Mutating a nanobody against an OmpA/MotB family protein

The target, an OmpA/MotB family protein from Clostridioides difficile, possibly a single domain of it: MSELKVDSKATLNKVYDMIKMMKNKIVIEGHTDNVPVKSSTHESNWDLSSSRAVSVVRYFVEEKGMDPRLFSATGCGEYQPLVSNETAKGRAENRRVNILITID

The starting nanobody, numbered sequentially along its chain: EVQLQESGGGLVQAGGSLRLSCAASGSVFRINNMGWYRQAPGKQREVVAVISTDGITLYVDSVKGRFTISRDNAKNTVYLQMNSLKPEDTAVYYCNVQIERPRPRQEWGKGTLVTVSS

In silico complex, binder last:
Amino acid sequence: MSELKVDSKATLNKVYDMIKMMKNKIVIEGHTDNVPVKSSTHESNWDLSSSRAVSVVRYFVEEKGMDPRLFSATGCGEYQPLVSNETAKGRAENRRVNILITID
Amino acid sequence: EVQLQESGGGLVQAGGSLRLSCAASGSVFRINNMGWYRQAPGKQREVVAVISTDGITLYVDSVKGRFTISRDNAKNTVYLQMNSLKPEDTAVYYCNVQIERPRPRQEWGKGTLVTVSS
Repeated sequence: MSELKVDSKATLNKVYDMIKMMKNKIVIEGHTDNVPVKSSTHESNWDLSSSRAVSVVRYFVEEKGMDPRLFSATGCGEYQPLVSNETAKGRAENRRVNILITID
Repeated sequence: EVQLQESGGGLVQAGGSLRLSCAASGSVFRINNMGWYRQAPGKQREVVAVISTDGITLYVDSVKGRFTISRDNAKNTVYLQMNSLKPEDTAVYYCNVQIERPRPRQEWGKGTLVTVSS
């Protein structure tokens, strides 16, 4: 499972260069910290994490022209933290998108 | 001209560890992404891990948490640390470089055999 904290288009462009010649399926996982969502745009951390994953898939497909059949998006909510949510720094690390390369 | 030479393969019991090395020739190492792929008998060559010039890493899901890719740009060498090896990791492991010019392509080493016994 390939995990990457993605926080900019520059990082996504580097990832694109790493994966663009592959034929593997790619799963984009969104993750949040444990702070409840207070936005009218998203009703839960499930929705927020899914939206983040979708945004990354759309970037690779729509802007970079990758084959859409390679991609799926998954929202993981808050329940797979990378580090403890007890600090602001840890919560920032947990707000991430992971890129998973699969053999199938 | 790019030449890739893998080393470090061998026979190991399940649960064991190996460290693969790939020495690259030529000036292109420092400006290109590097990787490890593997091919088991009767299967297609598949990605294991890729590392960018500035250290971003990606792994196939079956090896994440067990394998670590790294690079030493001063030595033009990429490494694959393989821990908690399983029989299904048995394969020929190939070093890889992703070259952009004059057109995007991949170049491969000759491979090193890793055999994991149960």

The target site spans a helix and the following loop (Lys14 to Met22), a strand and its tail (Ile99 to Ile103), and the N-terminus. The nanobody's CDR2 and neighboring framework cover target Met18 and the strand, while CDR3 lies near Lys20 and Met21. All structures and binding effects here are computed, not measured. Each variant is compared with the template, the best design so far.

The first variant combines Asn33 to Ser, Leu58 to Lys, Gln98 to His and Pro104 to Asp, and seems to hurt predicted binding badly. It cannot be placed reliably on the target, so its contacts are unknown. In the template, CDR2 Leu58 rests against target Met18 and Ile101, a greasy surface that probably suits a charge poorly.

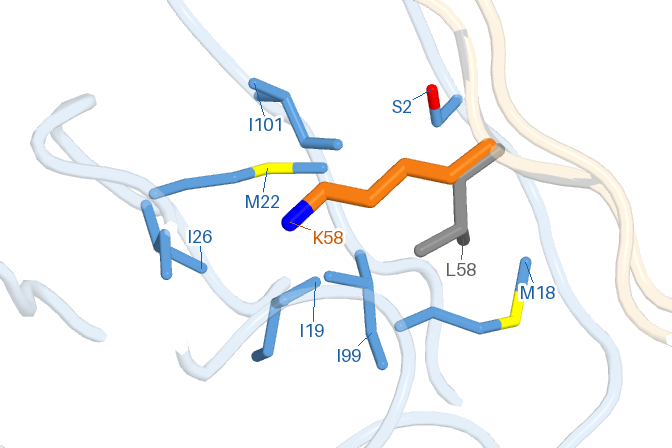
Leu58 to Lys, overlaid on the template pose near target Met18 and Ile101, with the old side chain gray, the new one orange and target residues blue. Dashes in these pictures mark polar contacts in a single prediction; the description keeps to bonds found in a majority of the models.

In this binder, Leu58 to Ser, Tyr59 to Lys, Pro104 to Glu and Arg105 to Leu sharply reduce predicted binding, leaving no dependable pose. Small, polar serine would cover less of the hydrophobic patch, and Tyr59's contact with target Ser2 may also suffer.

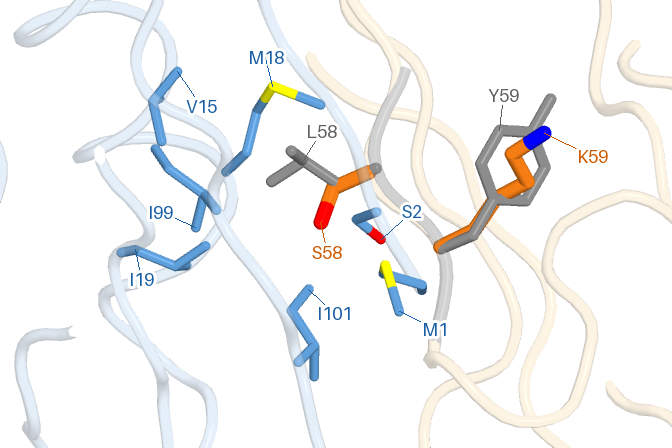
Leu58 to Ser and Tyr59 to Lys, overlaid on the template pose near target Ser2, Met18 and Ile101.

With Ile56 to Val, Tyr59 to Pro, Gln98 to Met and Ile99 to Leu, predicted binding goes up. In CDR2, Val56 keeps target Leu4 and Lys14 but lets go of Met18. Position 59 leaves target Ser2 for the strand, where proline touches Leu100 and forms a backbone hydrogen bond with Ile101. Binder Leu58, Val60 and Asp61 gain contacts with target Val15, Ile101 and Leu100, respectively. In CDR3, Met98 trades a hydrogen bond to the target Met18 backbone for contact with Met21, which Leu99 only grazes. Closer seating on the strand may explain the gain, though no mutation is isolated. This variant becomes the template.

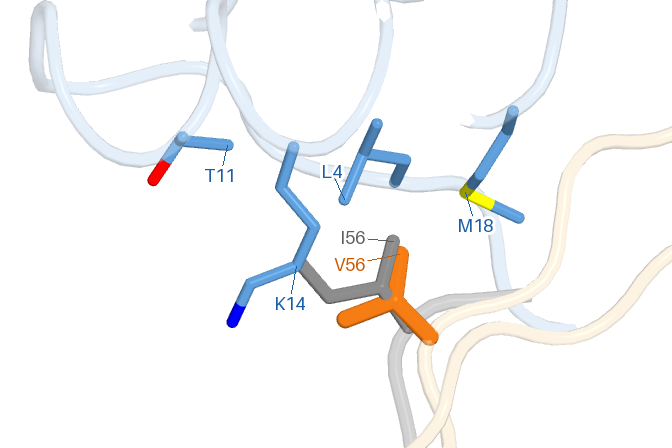
Ile56 to Val, beside target Leu4, Lys14 and Met18.

The CDR2 pair Ser52 to Glu and Thr57 to Met seems to hurt greatly, with no reliable complex predicted. Thr57 is peripheral, but Ser52 sits against target Lys14 and Met18, where glutamate may be too large despite the nearby positive charge.

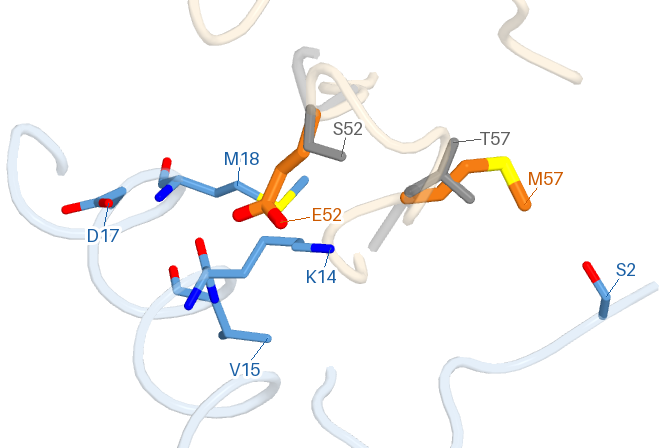
Ser52 to Glu and Thr57 to Met, overlaid on the template pose near target Lys14 and Met18.

Together, Ile51 to Leu, Pro59 to Trp, Leu99 to Tyr and Glu100 to Tyr greatly reduce predicted binding, and the pose becomes uncertain. Tryptophan may not fit against the strand, and tyrosine cannot reproduce the salt bridge from binder Glu100 to target Lys20.

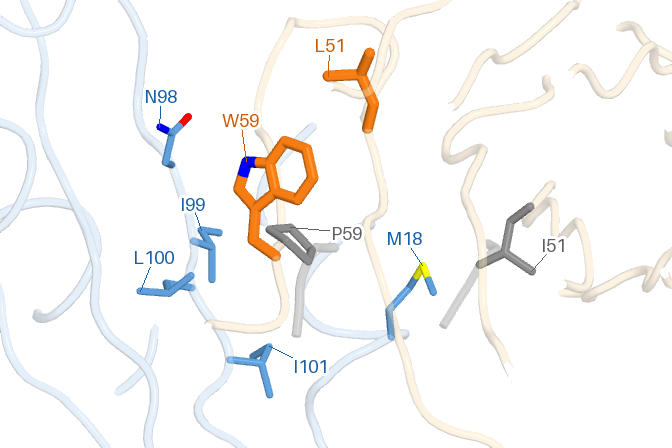
Pro59 to Trp and Ile51 to Leu, with target Met18, Leu100 and Ile101.

With Asn33 to Asp, Ser52 to Leu, Thr57 to Leu and Leu99 to Val, predicted binding goes far down and no pose is convincing. Leucine may crowd the helix at position 52, while CDR1 Asp33 would bring a like charge toward target Asp17.

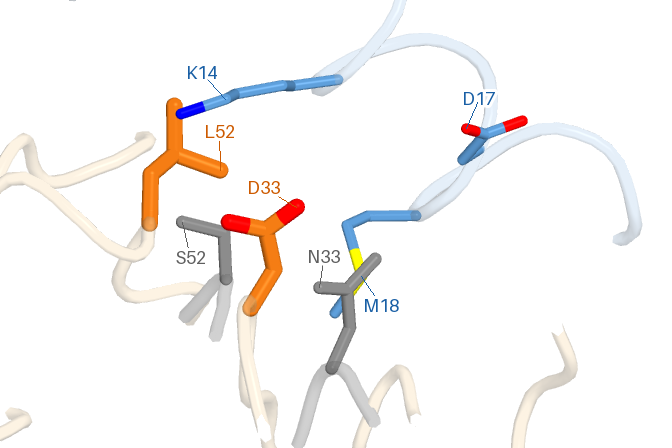
Ser52 to Leu and Asn33 to Asp, with target Lys14, Asp17 and Met18.

The combination of Ser52 to Tyr, Asp54 to Ile, Leu58 to Phe and Arg105 to Thr is predicted to hurt badly, with no settled placement. It removes CDR2 Asp54's salt bridge to target Lys14 and adds rings at closely packed positions. Leu58 now lies among target Leu4, Val15, Met18, Ile99 and Ile101, perhaps leaving little spare room.

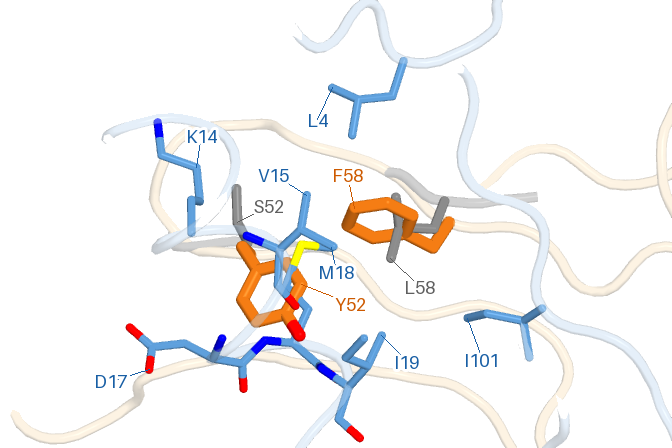
Leu58 to Phe and Ser52 to Tyr, overlaid on the template pose near target Lys14, Val15, Met18 and Ile101.

In this template, Ile51 to Leu with Ser52 to Tyr sharply reduces modelled binding and leaves the pose unresolved. Position 51 scarcely reaches target Met18 and its mutation is conservative, so the bulk of Tyr52 is the likelier cause.

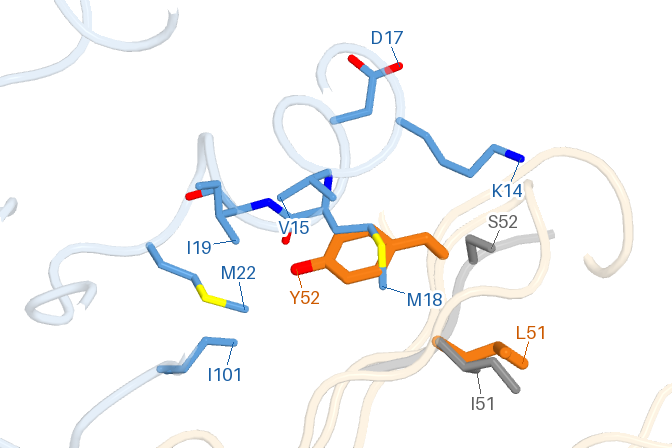
Ser52 to Tyr and Ile51 to Leu, overlaid on the template pose near target Lys14 and Met18.

With Leu58 to Lys and Arg105 to Lys, predicted binding falls steeply, without a trustworthy pose. The mutation at 105 preserves charge at the interface's edge, which points to the cost of burying Lys58 among hydrophobic side chains.

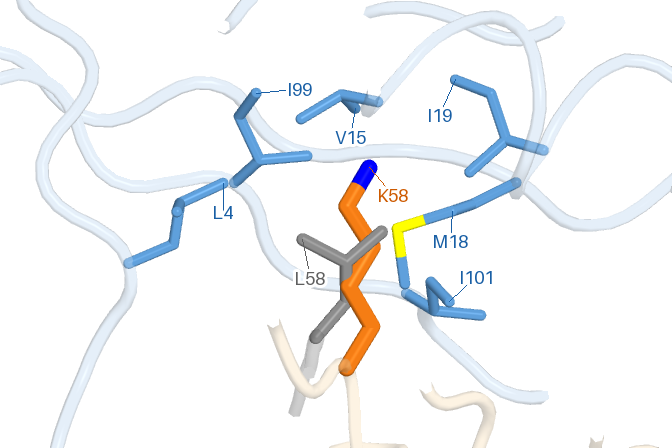
Leu58 to Lys, overlaid on the template pose near target Leu4, Val15, Met18 and Ile101.

Pairing Asn33 to Ser with Leu58 to Lys seems very damaging to predicted binding, and placement is again uncertain. Asn33 only brushes target Asp17 and Met18. The same result with a different companion mutation strengthens the case against Lys58.

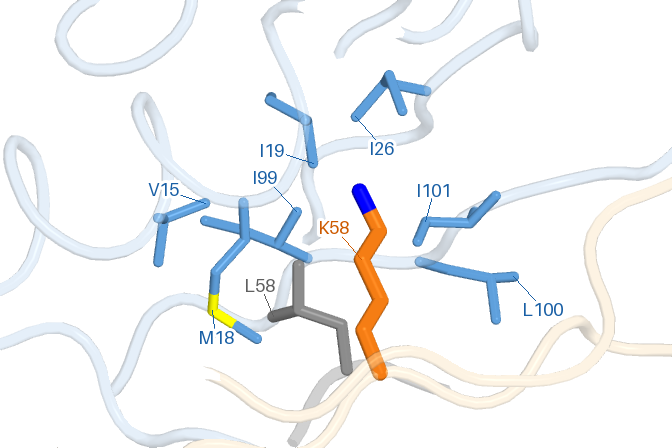
Leu58 to Lys, overlaid on the template pose near target Val15, Met18, Ile99 and Ile101.

In CDR3, Leu99 to Ile with Arg105 to Leu reduces predicted binding. Both positions hardly reach target Met21, before or after, so local contacts do not explain the result. The losses are elsewhere: binder Asp54 and Val56 no longer press against target Lys14, and framework Lys64 loses its salt bridge to target Glu3.

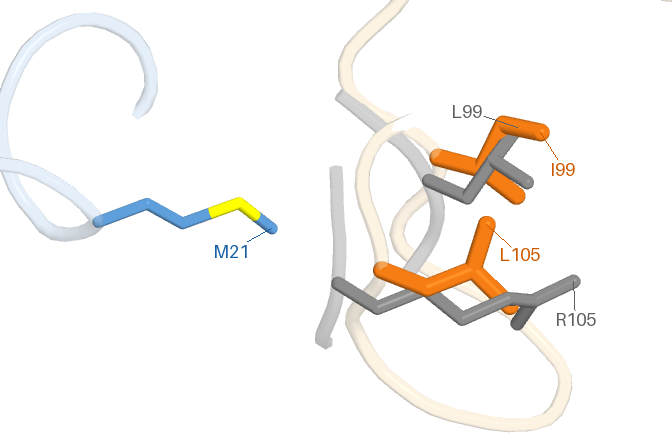
Leu99 to Ile and Arg105 to Leu, beside target Met21.

When Pro59 to Tyr and Met98 to Gln restore two starting residues, predicted binding drops a long way. Gln98 regains its hydrogen bond to the target Met18 backbone, but Tyr59 loses proline's strand contacts and only skims Ile101. Binder Leu58 loses target Leu4 and Val15, and Val56 shifts from Lys14 to Met18. This suggests that proline helps seat CDR2.

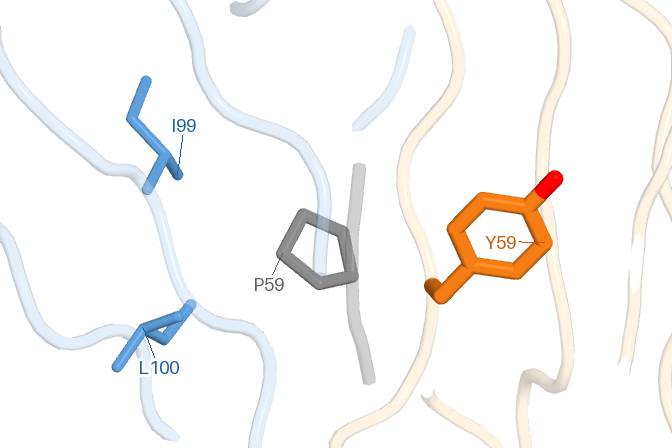
Pro59 to Tyr, beside target Ile99 and Leu100.

The set Ser52 to Glu, Asp54 to Tyr, Leu58 to Phe and Arg105 to Glu is expected to hurt severely and yields no credible pose. Crowding at 52 and 58, or loss of Asp54's salt bridge to target Lys14, could each contribute.

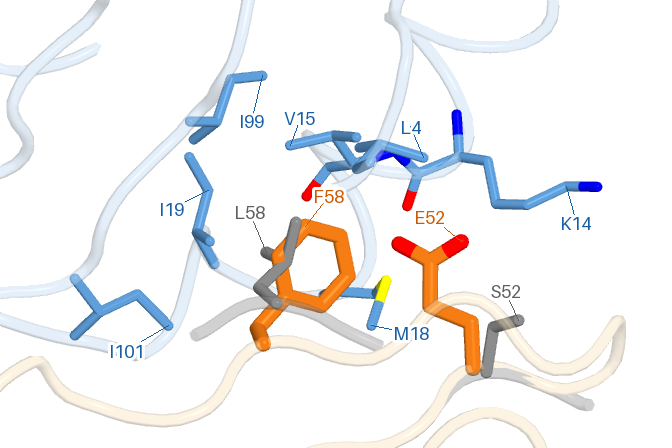
Leu58 to Phe and Ser52 to Glu, overlaid on the template pose near target Lys14, Val15, Met18 and Ile101.

In this binder, Met98 to Gln with Gln106 to Leu boosts predicted binding. Gln98 keeps contact with target Met21 and adds a hydrogen bond to the Asp17 backbone. Leu106 settles against Met21, a natural hydrophobic partner that glutamine hardly reached in the template. Binder Glu100 also escapes the nearby like charge of target Asp17. The credit cannot be divided, but Gln98's presence here suggests that Tyr59 drove the earlier double reversion's loss. This variant becomes the template.

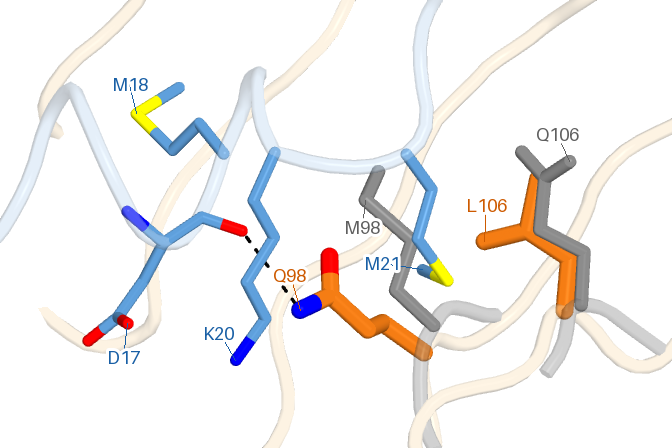
Met98 to Gln and Gln106 to Leu, with target Asp17, Met18, Lys20 and Met21.

With Ile51 to Val, Leu58 to Phe, Pro104 to Lys and Arg105 to Phe, predicted binding goes far down, with no clear pose. Phenylalanine may again be the wrong shape at 58, and lysine replaces a proline that now rests on target Met21.

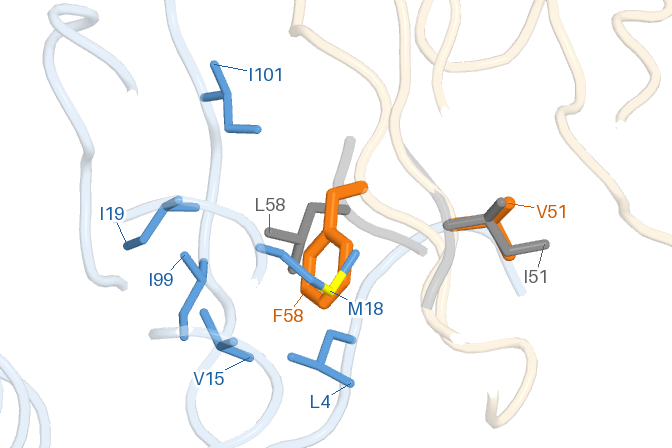
Leu58 to Phe and Ile51 to Val, overlaid on the template pose near target Leu4, Val15, Met18 and Ile101.

The Ser52 to Asn and Arg105 to Ile pair seems to hurt predicted binding greatly, leaving the placement in doubt. Even asparagine may be too large beside target Met18, although losing Arg105 could also matter.

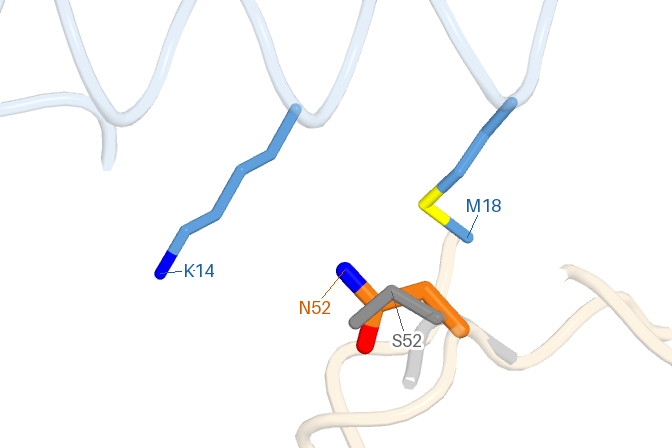
Ser52 to Asn, beside target Lys14 and Met18.

In combination, Asn33 to Leu, Ile51 to Val, Leu58 to Arg and Leu106 to Glu sharply reduce predicted binding, and no reliable pose emerges. Charges replace leucines at both the target's Met18 patch and Met21, probably spoiling these hydrophobic contacts.

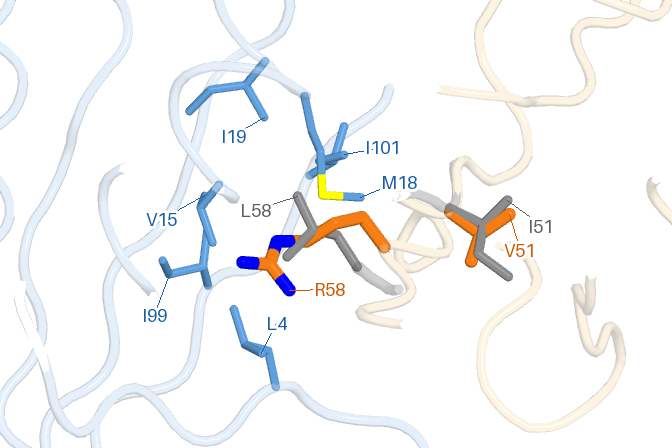
Leu58 to Arg and Ile51 to Val, overlaid on the template pose near target Leu4, Val15, Met18 and Ile101.

The best design overall carries Ile56 to Val, Tyr59 to Pro, Ile99 to Leu and Gln106 to Leu, with Gln98 restored. It is predicted to bind far better than the start, with moderate confidence in the interface.

Its sequence: EVQLQESGGGLVQAGGSLRLSCAASGSVFRINNMGWYRQAPGKQREVVAVISTDGVTLPVDSVKGRFTISRDNAKNTVYLQMNSLKPEDTAVYYCNVQLERPRPRLEWGKGTLVTVSS

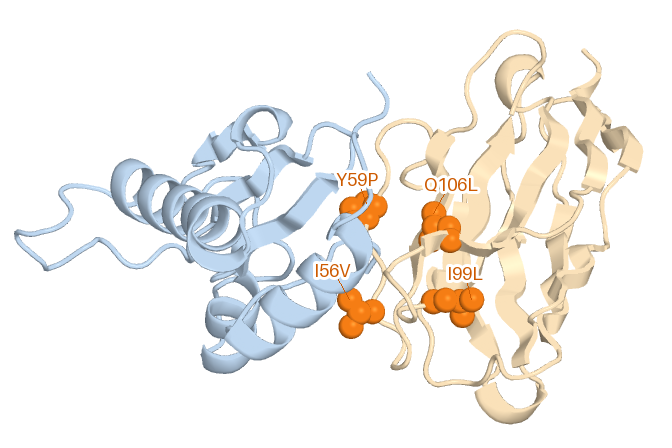
The final complex, with the target pale blue, the binder pale orange and side chains that differ from the start as orange spheres.

Against this target, the predictions favor a hydrophobic center: binder Leu58 among target Leu4, Val15, Met18 and Ile101, flanked by Val50, Val56 and a small Ser52. They favor Pro59 along the target strand, where it and framework Asp61 make backbone hydrogen bonds with Ile101. In CDR3, they favor Pro104 and Leu106 against target Met21, with Gln98 bonded to the Asp17 backbone. Around the rim, binder Asp54, Lys64 and Glu100 pair with target Lys14, Glu3 and Lys20, respectively. They disfavor larger residues at 52, charged, small polar or aromatic residues at 58, and aromatic rings at 59. Every variant that replaces Arg105 also fares worse, though its contacts offer no reason. Because mutations always come in groups, each of these preferences remains an inference.